The starting design is a 64-residue minibinder that lays its first strand alongside a strand of its target, a DUF3168 domain-containing protein.

Target: MPKMTAKYSGAIQTAHNAGLPAIETNNQEELYTLLQENGYFWDSKVELWEYHVPEDADDPTPLIMIRVWAEGEIIEEAADDLASAIKKARLPWLLIERSQPYGNRPPKQREARIYLKFLPEKK

Starting design: SLKNVKGIIIKGRRKDRNGKLITIEIIIEKLEDGFYVRIFENDKLVDERDATLEEVKEIVRKQL

Structure prediction before any mutation:
Amino acid sequence: MPKMTAKYSGAIQTAHNAGLPAIETNNQEELYTLLQENGYFWDSKVELWEYHVPEDADDPTPLIMIRVWAEGEIIEEAADDLASAIKKARLPWLLIERSQPYGNRPPKQREARIYLKFLPEKK
Amino acid sequence: SLKNVKGIIIKGRRKDRNGKLITIEIIIEKLEDGFYVRIFENDKLVDERDATLEEVKEIVRKQL
Repeated sequence: MPKMTAKYSGAIQTAHNAGLPAIETNNQEELYTLLQENGYFWDSKVELWEYHVPEDADDPTPLIMIRVWAEGEIIEEAADDLASAIKKARLPWLLIERSQPYGNRPPKQREARIYLKFLPEKK
Repeated sequence: SLKNVKGIIIKGRRKDRNGKLITIEIIIEKLEDGFYVRIFENDKLVDERDATLEEVKEIVRKQL
């Protein structure tokens, strides 16, 4: 059988982790559409599906999305350290959302990621 | 301190010099003695470099 692409296998995992309905593996376009409708978009630069702030060209207060990754055993500490570093650097970003940890698929199953959402304050 | 972090992706938006809203993505990867930073504008790579932590902070401030 042909090997599943990282995009497709990642989509299956992302839909599962997000609690979305299962979709058969032979209907890739339906699965991708489901993910996109729920705010997930493929980022080919890092080969992962990322939760994305919807584009709004006229939005005066754009959100900042941060994905942090680390060894799974310390991912929560890594996310805490990042949030603290942002505050100590006096970046005018208010943390408004922090995800649960998401594990990575093989071959990086020992790693995990956390998503952070910030609201910037402009001056 | 970011010693436990393997990498960070920061995504945000700003206006370019013509006033057009563009998406900025900054990918920061931990190295043994610093960071490797890639900067994308609307998914196109526009800069990449080795950086210290202080340089990473300045890159982020400048871009966002």

Binder Lys6, Gly7, Ile9 and Lys11 make backbone hydrogen bonds with target Trp69, Arg67 and Met65. The binder's N-terminal loop rests against a target helix, and its own helix reaches target Ala89, Leu91 and Trp93. All structures here, and all gains, losses and ties, are computed rather than measured. Swaps always refer to the binder, and each trial is built on and compared with the best design so far.

## Trial 1

Q: Loop residue Val5 packs against target Val68 and Ala78, while Leu21 in strand 2 has no steady contact. Say whether p.Val5Leu with p.Leu21Lys raises predicted binding.

A: It doesn't; it lowers it. Leu5 only grazes the target, and binder Asn4 loses its contacts with target Glu77 and Ala78. Leucine may be too long for this site.

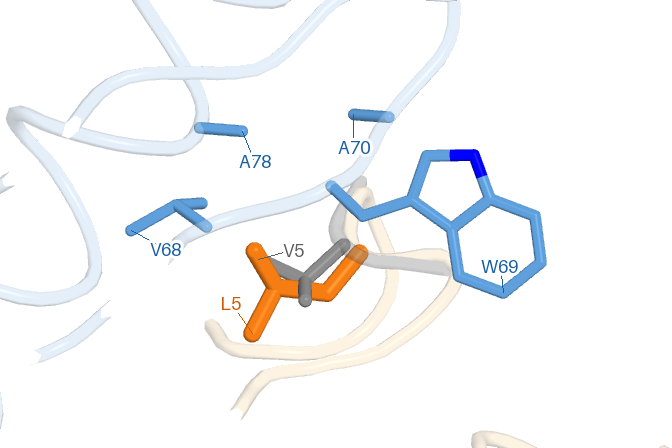
The p.Val5Leu swap, old side chain gray and new orange, with target Val68, Trp69, Ala70 and Ala78 in blue. These views use one predicted model apiece and draw its polar contacts as dashes; the discussion ignores those that don't recur across predictions.

## Trial 2

Q: Val5 sits against target Val68 and Ala78, and C-terminal Leu64 against target Trp93. Is p.Val5Leu with p.Leu64Ala expected to increase affinity?

A: No; a large decrease is expected, and no reliable binding pose emerges. Since p.Val5Leu fares less badly in trial 1, trimming the side chain that covers target Trp93 probably adds to the damage.

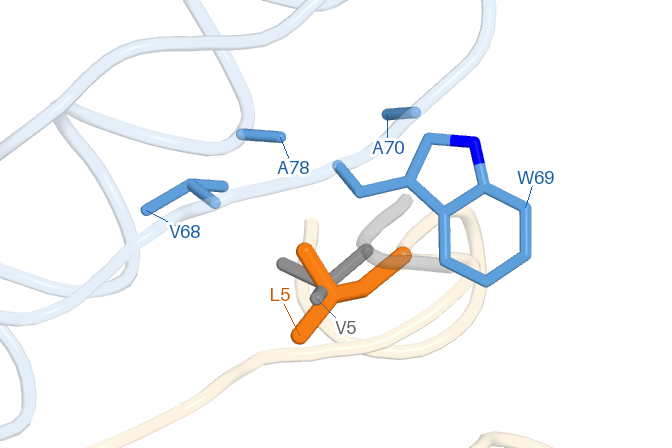
The p.Val5Leu swap beside target Val68, Trp69, Ala70 and Ala78.

## Trial 3

Q: Loop residue Asn4 hydrogen-bonds to target Glu77 and Asp81, and Ile8 in strand 1 touches target Leu82. Indicate whether p.Asn4Asp with p.Ile8Phe raises, lowers or preserves predicted binding.

A: Lowers it. Asp4 keeps only a contact with target Ile74, and Phe8 merely brushes the target strand. Aspartate replaces a hydrogen-bond donor with a negative charge near acidic residues, a plausible cost, though phenylalanine's bulk may also matter.

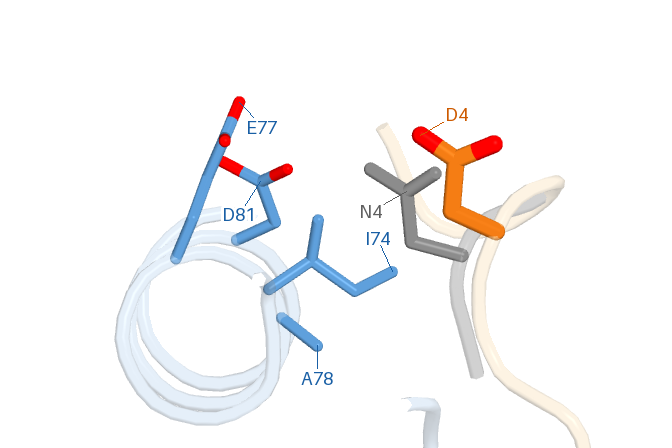
The p.Asn4Asp swap with target Ile74, Glu77, Ala78 and Asp81.

## Trial 4

Q: Asn4 bonds to target Glu77 and Asp81, and Glu29 in strand 2 leans on target Trp69. Is the variant with p.Asn4His and p.Glu29Thr predicted to be a stronger binder?

A: No, it is predicted to bind about as well. His4 lies against target Ile74, Glu77 and Ala78, while Thr29 makes no steady contact. Ring packing may offset the lost hydrogen bonds. Neither swap is kept.

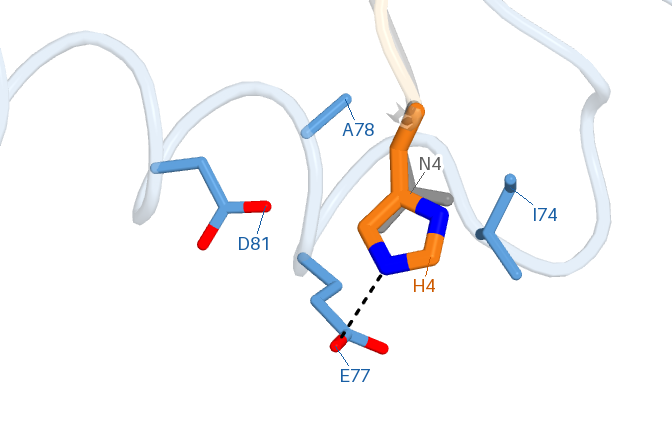
The p.Asn4His swap with target Ile74, Glu77, Ala78 and Asp81.

## Trial 5

Q: Lys11 in strand 1 hydrogen-bonds to target His52 and pairs with the backbone of target Met65. Val46 in strand 4 has no steady contact. Does predicted binding get worse or better with p.Lys11Pro and p.Val46Ile?

A: Much worse, most likely. The binder can no longer be placed with confidence. Proline lacks a backbone amide hydrogen and fits strands poorly, so it probably disrupts the pairing.

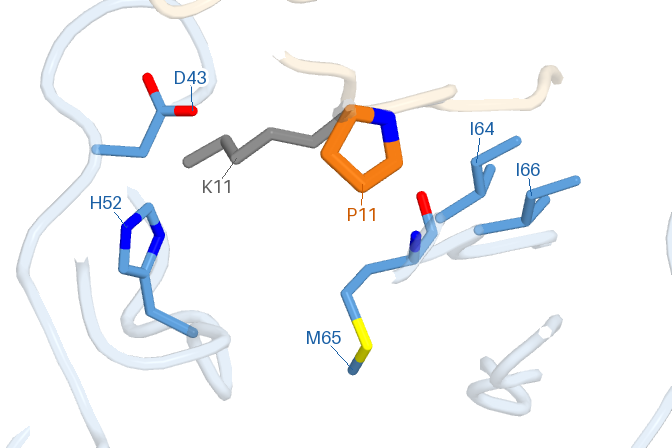
The p.Lys11Pro variant laid onto the earlier pose, near target His52, Ile64, Met65 and Ile66.

## Trial 6

Q: Ile10 in strand 1 meets target Ile66, and terminal Leu64 meets target Trp93. What do p.Ile10Trp and p.Leu64Ile do to predicted affinity?

A: They lower it sharply, leaving the pose uncertain. Tryptophan may crowd the paired strands, although the subtler swap at position 64 could contribute.

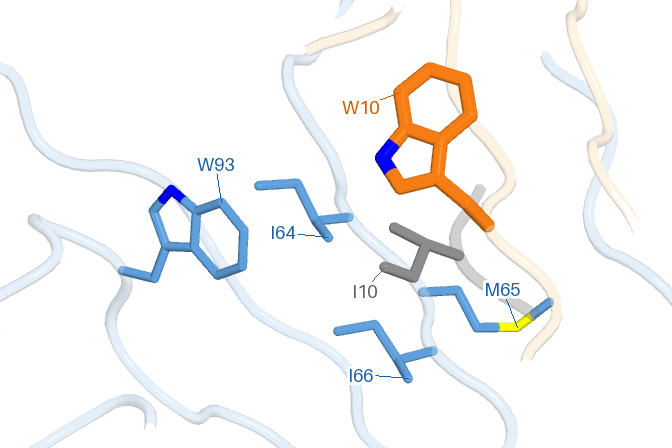
The p.Ile10Trp swap with target Ile64, Met65, Ile66 and Trp93.

## Trial 7

Q: Arg13 in strand 1 rests on target Pro62, and Glu29 on target Trp69. Say whether p.Arg13Ser with p.Glu29Leu raises predicted binding.

A: It doesn't; predicted binding is flat. Ser13 just reaches target Pro62, and Leu29 keeps the contact with target Trp69. Neither original charge seems essential, and the starting design remains the best design so far.

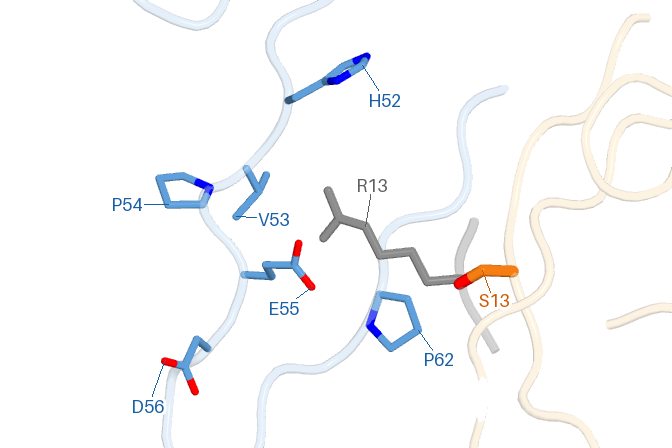
The p.Arg13Ser swap with target His52 through Asp56 and Pro62.

## Trial 8

Q: N-terminal Ser1 grazes target Asp81. Helix residue Arg61 hydrogen-bonds to the backbone of target Ala89 and touches target Leu91. Is p.Ser1Asp with p.Arg61Gln expected to increase affinity?

A: Yes, an increase is expected, and both swaps carry forward. Asp1 and Gln61 make the same contacts as their predecessors, while binder Glu29 leaves target Trp69. These contacts do not explain the gain.

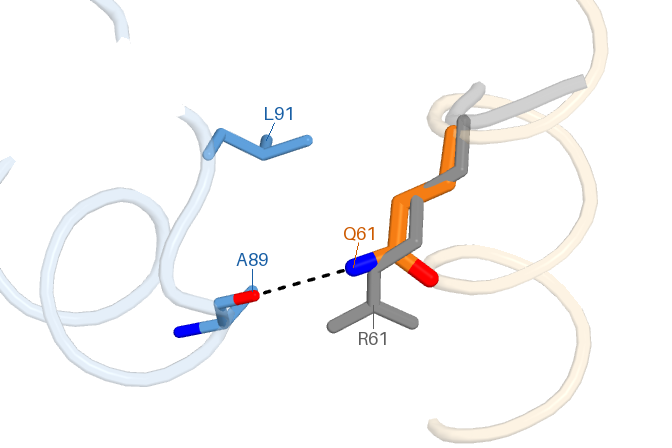
The p.Arg61Gln swap with target Ala89 and Leu91.

## Trial 9

Q: Asp1 lightly touches target Asp81. Lys11 now forms a salt bridge with target Glu50 alongside its backbone bond to target Met65. Indicate whether p.Asp1Trp with p.Lys11Asn raises, lowers or preserves modelled binding.

A: Lowers it greatly. Trp1 settles on target Leu82 and Ala85, and Asn11 keeps only the backbone bond. The pose shifts, and binder Asn4, Val5 and Ile9 lose contacts. The missing salt bridge, a loop displaced by tryptophan, or both could be responsible.

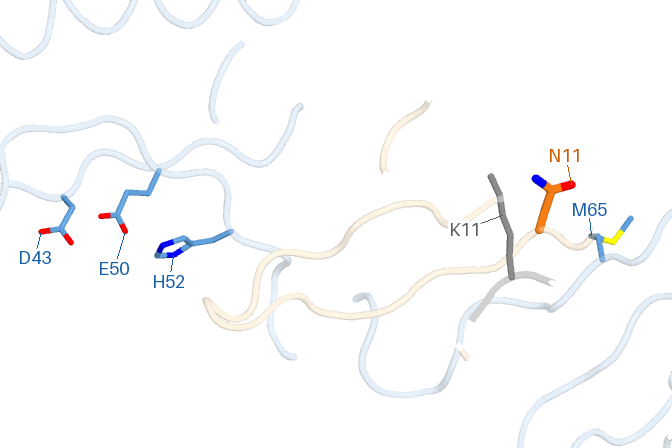
The p.Lys11Asn swap with target Asp43, Glu50, His52 and Met65.

## Trial 10

Q: Ile28 in strand 2 brushes target Trp69, and the binder's loop residue Asp43 forms a salt bridge with target Lys45. Is the variant with p.Ile28Arg and p.Asp43Ala predicted to bind more strongly?

A: No, it is predicted to be far weaker. Neither new residue holds a target contact. Binder Arg13 and Lys15 gain contacts, but Asn4, Ile8 and Ile9 lose some. Removing the salt bridge may hurt, as may putting a charge in a hydrophobic residue's place.

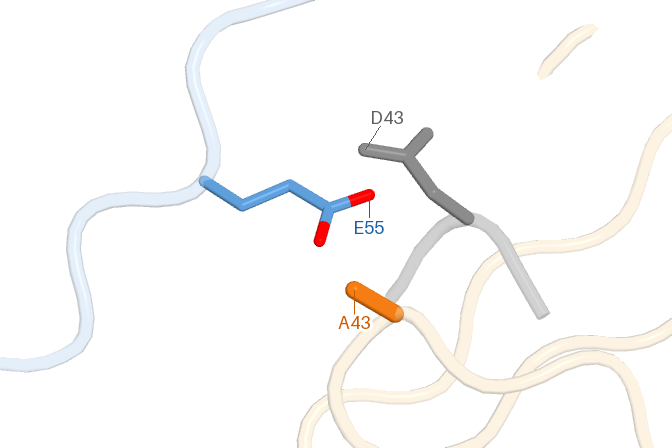
The p.Asp43Ala swap with target Glu55, the old binder laid onto the new pose.

## Trial 11

Q: In the binder's helix, Leu53 has no steady contact, and Gln61 engages target Ala89 and Leu91. Does predicted binding get worse or better with p.Leu53Phe and p.Gln61Arg?

A: Better, most likely, and both swaps are kept. Phe53 just reaches target Ala85, and the restored Arg61 makes the same contacts as glutamine. The ring may fill space near the target helix, but so light a contact explains little, and neither swap is tested alone.

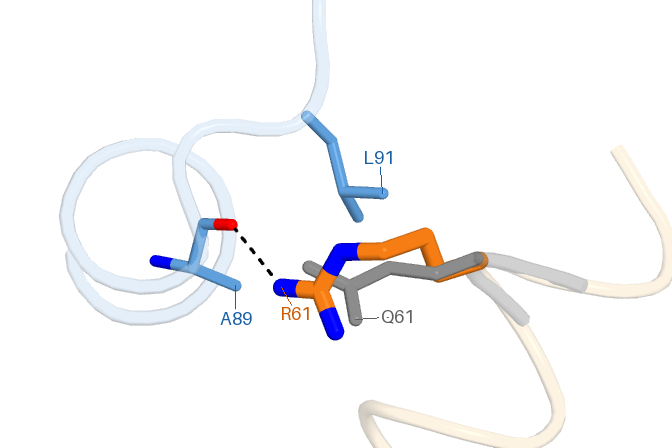
The p.Gln61Arg swap with target Ala89 and Leu91.

## Trial 12

Q: Glu25 in strand 2 forms a salt bridge with target Lys45, close to the like charge of target Asp43. Helix residue Val60 touches target Trp93. What do p.Glu25Val and p.Val60Lys do to computed affinity?

A: They lower it steeply, and no dependable pose is found. Losing the salt bridge and adding a charge at a hydrophobic contact probably outweigh any relief from repulsion.

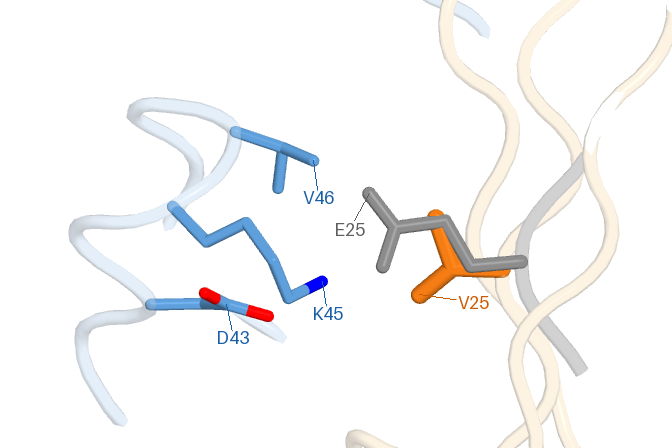
The p.Glu25Val variant laid onto the earlier pose, with target Asp43, Lys45 and Val46.

## Trial 13

Q: In strand 1, Lys6 pairs with target Trp69 and forms salt bridges with target Glu71 and Glu111, while Ile8 touches target Leu82. Say whether p.Lys6Ile with p.Ile8Arg raises predicted binding.

A: It doesn't; it lowers it greatly, and the binder's placement becomes unclear. Both swaps look mismatched: isoleucine cannot form salt bridges, and arginine brings charge to a nonpolar patch.

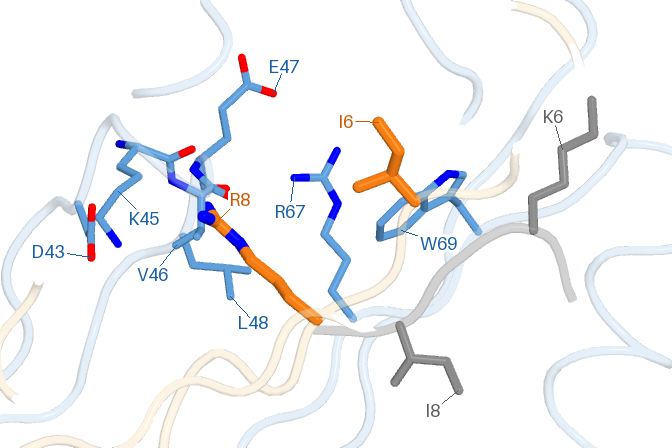
The variant with p.Lys6Ile and p.Ile8Arg laid onto the earlier pose, near target Lys45, Val46, Arg67 and Trp69.

## Trial 14

Q: Val5 contacts target Val68 and Ala78, and Lys11 now forms salt bridges with target Asp43 and Glu50. Is p.Val5Met with p.Lys11Val expected to increase affinity?

A: No; a large decrease is expected. Met5 makes only glancing contacts, as leucine does. Val11 keeps the backbone bond and packs against target Val46, Leu48 and Glu50. That packing apparently cannot make up for the lost salt bridges and the looser fit at position 5.

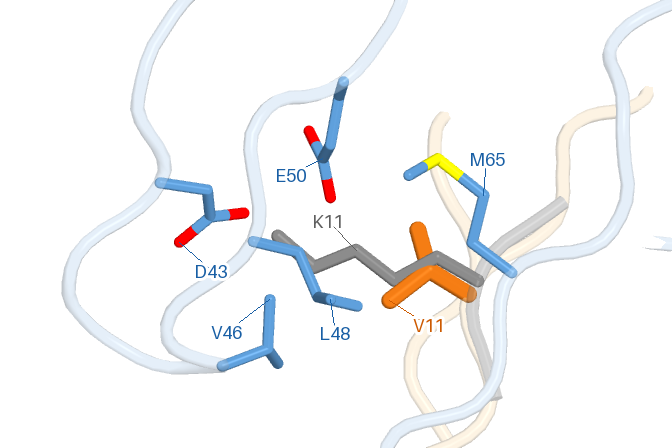
The p.Lys11Val swap with target Asp43, Val46, Leu48, Glu50 and Met65.

## Trial 15

Q: Lys11 engages target Asp43, Glu50 and Met65, while Arg61 engages target Ala89 and Leu91. Indicate whether p.Lys11Pro with p.Arg61Tyr raises, lowers or preserves predicted binding.

A: Lowers it greatly. Pro11 only skims target Met65, without the backbone bond or salt bridges, and Tyr61 has no steady partner. Losing anchors on both strand and helix is the likely cause.

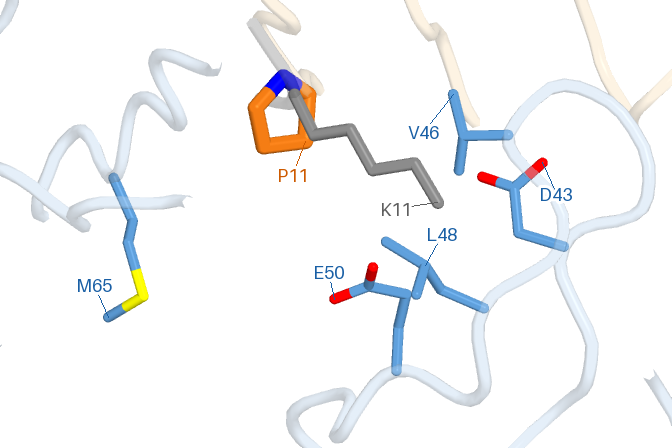
The p.Lys11Pro swap with target Asp43, Val46, Leu48, Glu50 and Met65.

## Trial 16

Q: Val5 rests on target Val68 and Ala78, and Phe53 grazes target Ala85. Is the variant with p.Val5Leu and p.Phe53Trp predicted to be a stronger binder?

A: No, it is predicted to be weaker. Trp53 sits more firmly on target Ala85, and binder Arg13 gains a hydrogen bond to the backbone of target Pro54, but Leu5 again touches only lightly. Leucine is the likelier cause, since every variant carrying it falls behind.

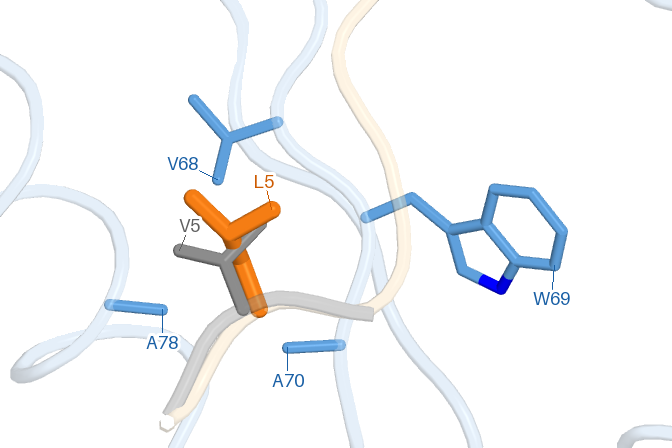
The p.Val5Leu swap with target Val68, Trp69, Ala70 and Ala78.

## Trial 17

Q: Arg13 lies on target Pro62, and Arg61 contacts target Ala89 and Leu91. Does predicted binding get worse or better with p.Arg13Phe and p.Arg61Lys?

A: Most likely neither, so the swaps are not kept. Phe13 brushes target Thr61 and Leu63. Lys61 keeps the hydrogen bond to target Ala89 and the contact with target Leu91, suggesting that another long donor can stand in for arginine.

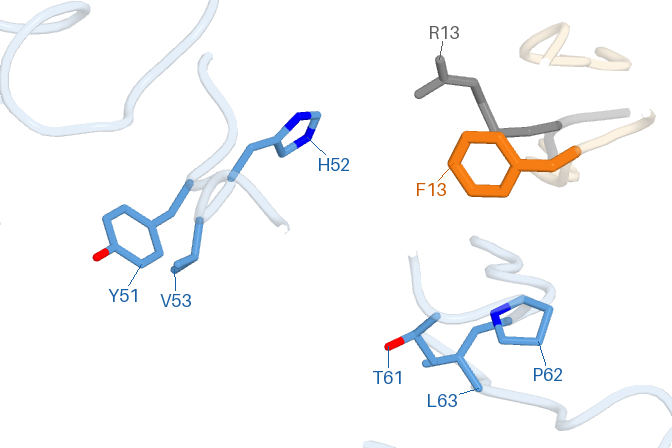
The p.Arg13Phe swap with target His52, Thr61, Pro62 and Leu63.

## Trial 18

Q: Loop residue Leu2 lies against target Asp81 and Leu82, and Phe40 in strand 3 against target Lys45. What do p.Leu2Gly and p.Phe40Gln do to predicted affinity?

A: They lower it sharply, with no trustworthy pose remaining. Both remove hydrophobic surface from the interface, and glycine may also loosen the loop. Either could account for the drop.

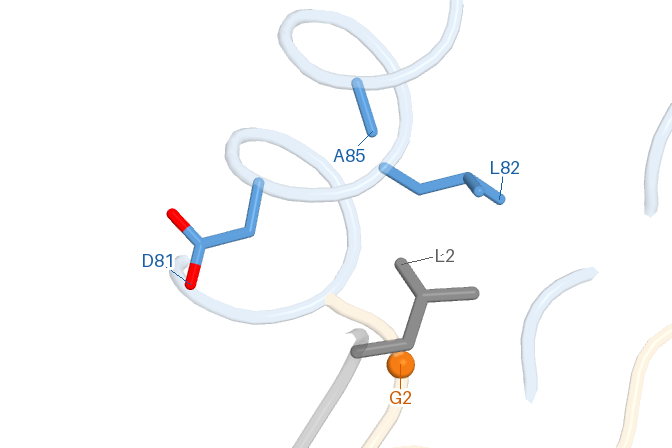
The p.Leu2Gly swap with target Asp81, Leu82 and Ala85.

## The final design

The best design overall comes from trial 11. It ranks above the start and has a confidently predicted interface. Because position 61 returns to arginine, its net swaps are p.Ser1Asp and p.Leu53Phe.

Final design: DLKNVKGIIIKGRRKDRNGKLITIEIIIEKLEDGFYVRIFENDKLVDERDATFEEVKEIVRKQL

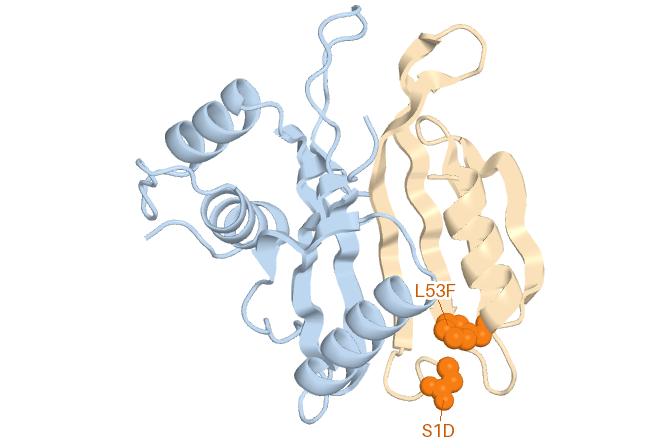
The final complex, with the target pale blue, the binder pale orange and the side chains that differ from the start as orange spheres.

## What this target wants

Since swaps come in pairs, preferences at single positions are inferences. The predictions favor a binder strand paired with target Met65 through Trp69, with lysines at positions 6 and 11 facing acidic residues and medium-sized hydrophobic side chains at 8 through 10. They favor Leu2 and a compact Val5 against the target helix, hydrophobic Val60 and Leu64 on target Trp93, and binder Glu25, Phe40 and Asp43 around target Lys45. Position 61 suits a long hydrogen-bond donor such as arginine, glutamine or lysine. Binder Asp1 and Phe53 accompany the gains despite light contact, positions 13 and 29 tolerate change, and position 4 accepts histidine.

The predictions disfavor proline or other uncharged replacements at 11, longer side chains at 5, bulky ones at 8 or 10, and an acid at 4. They also argue against adding charge to hydrophobic contacts, removing salt bridges, or trimming the leucines near either end of the binder.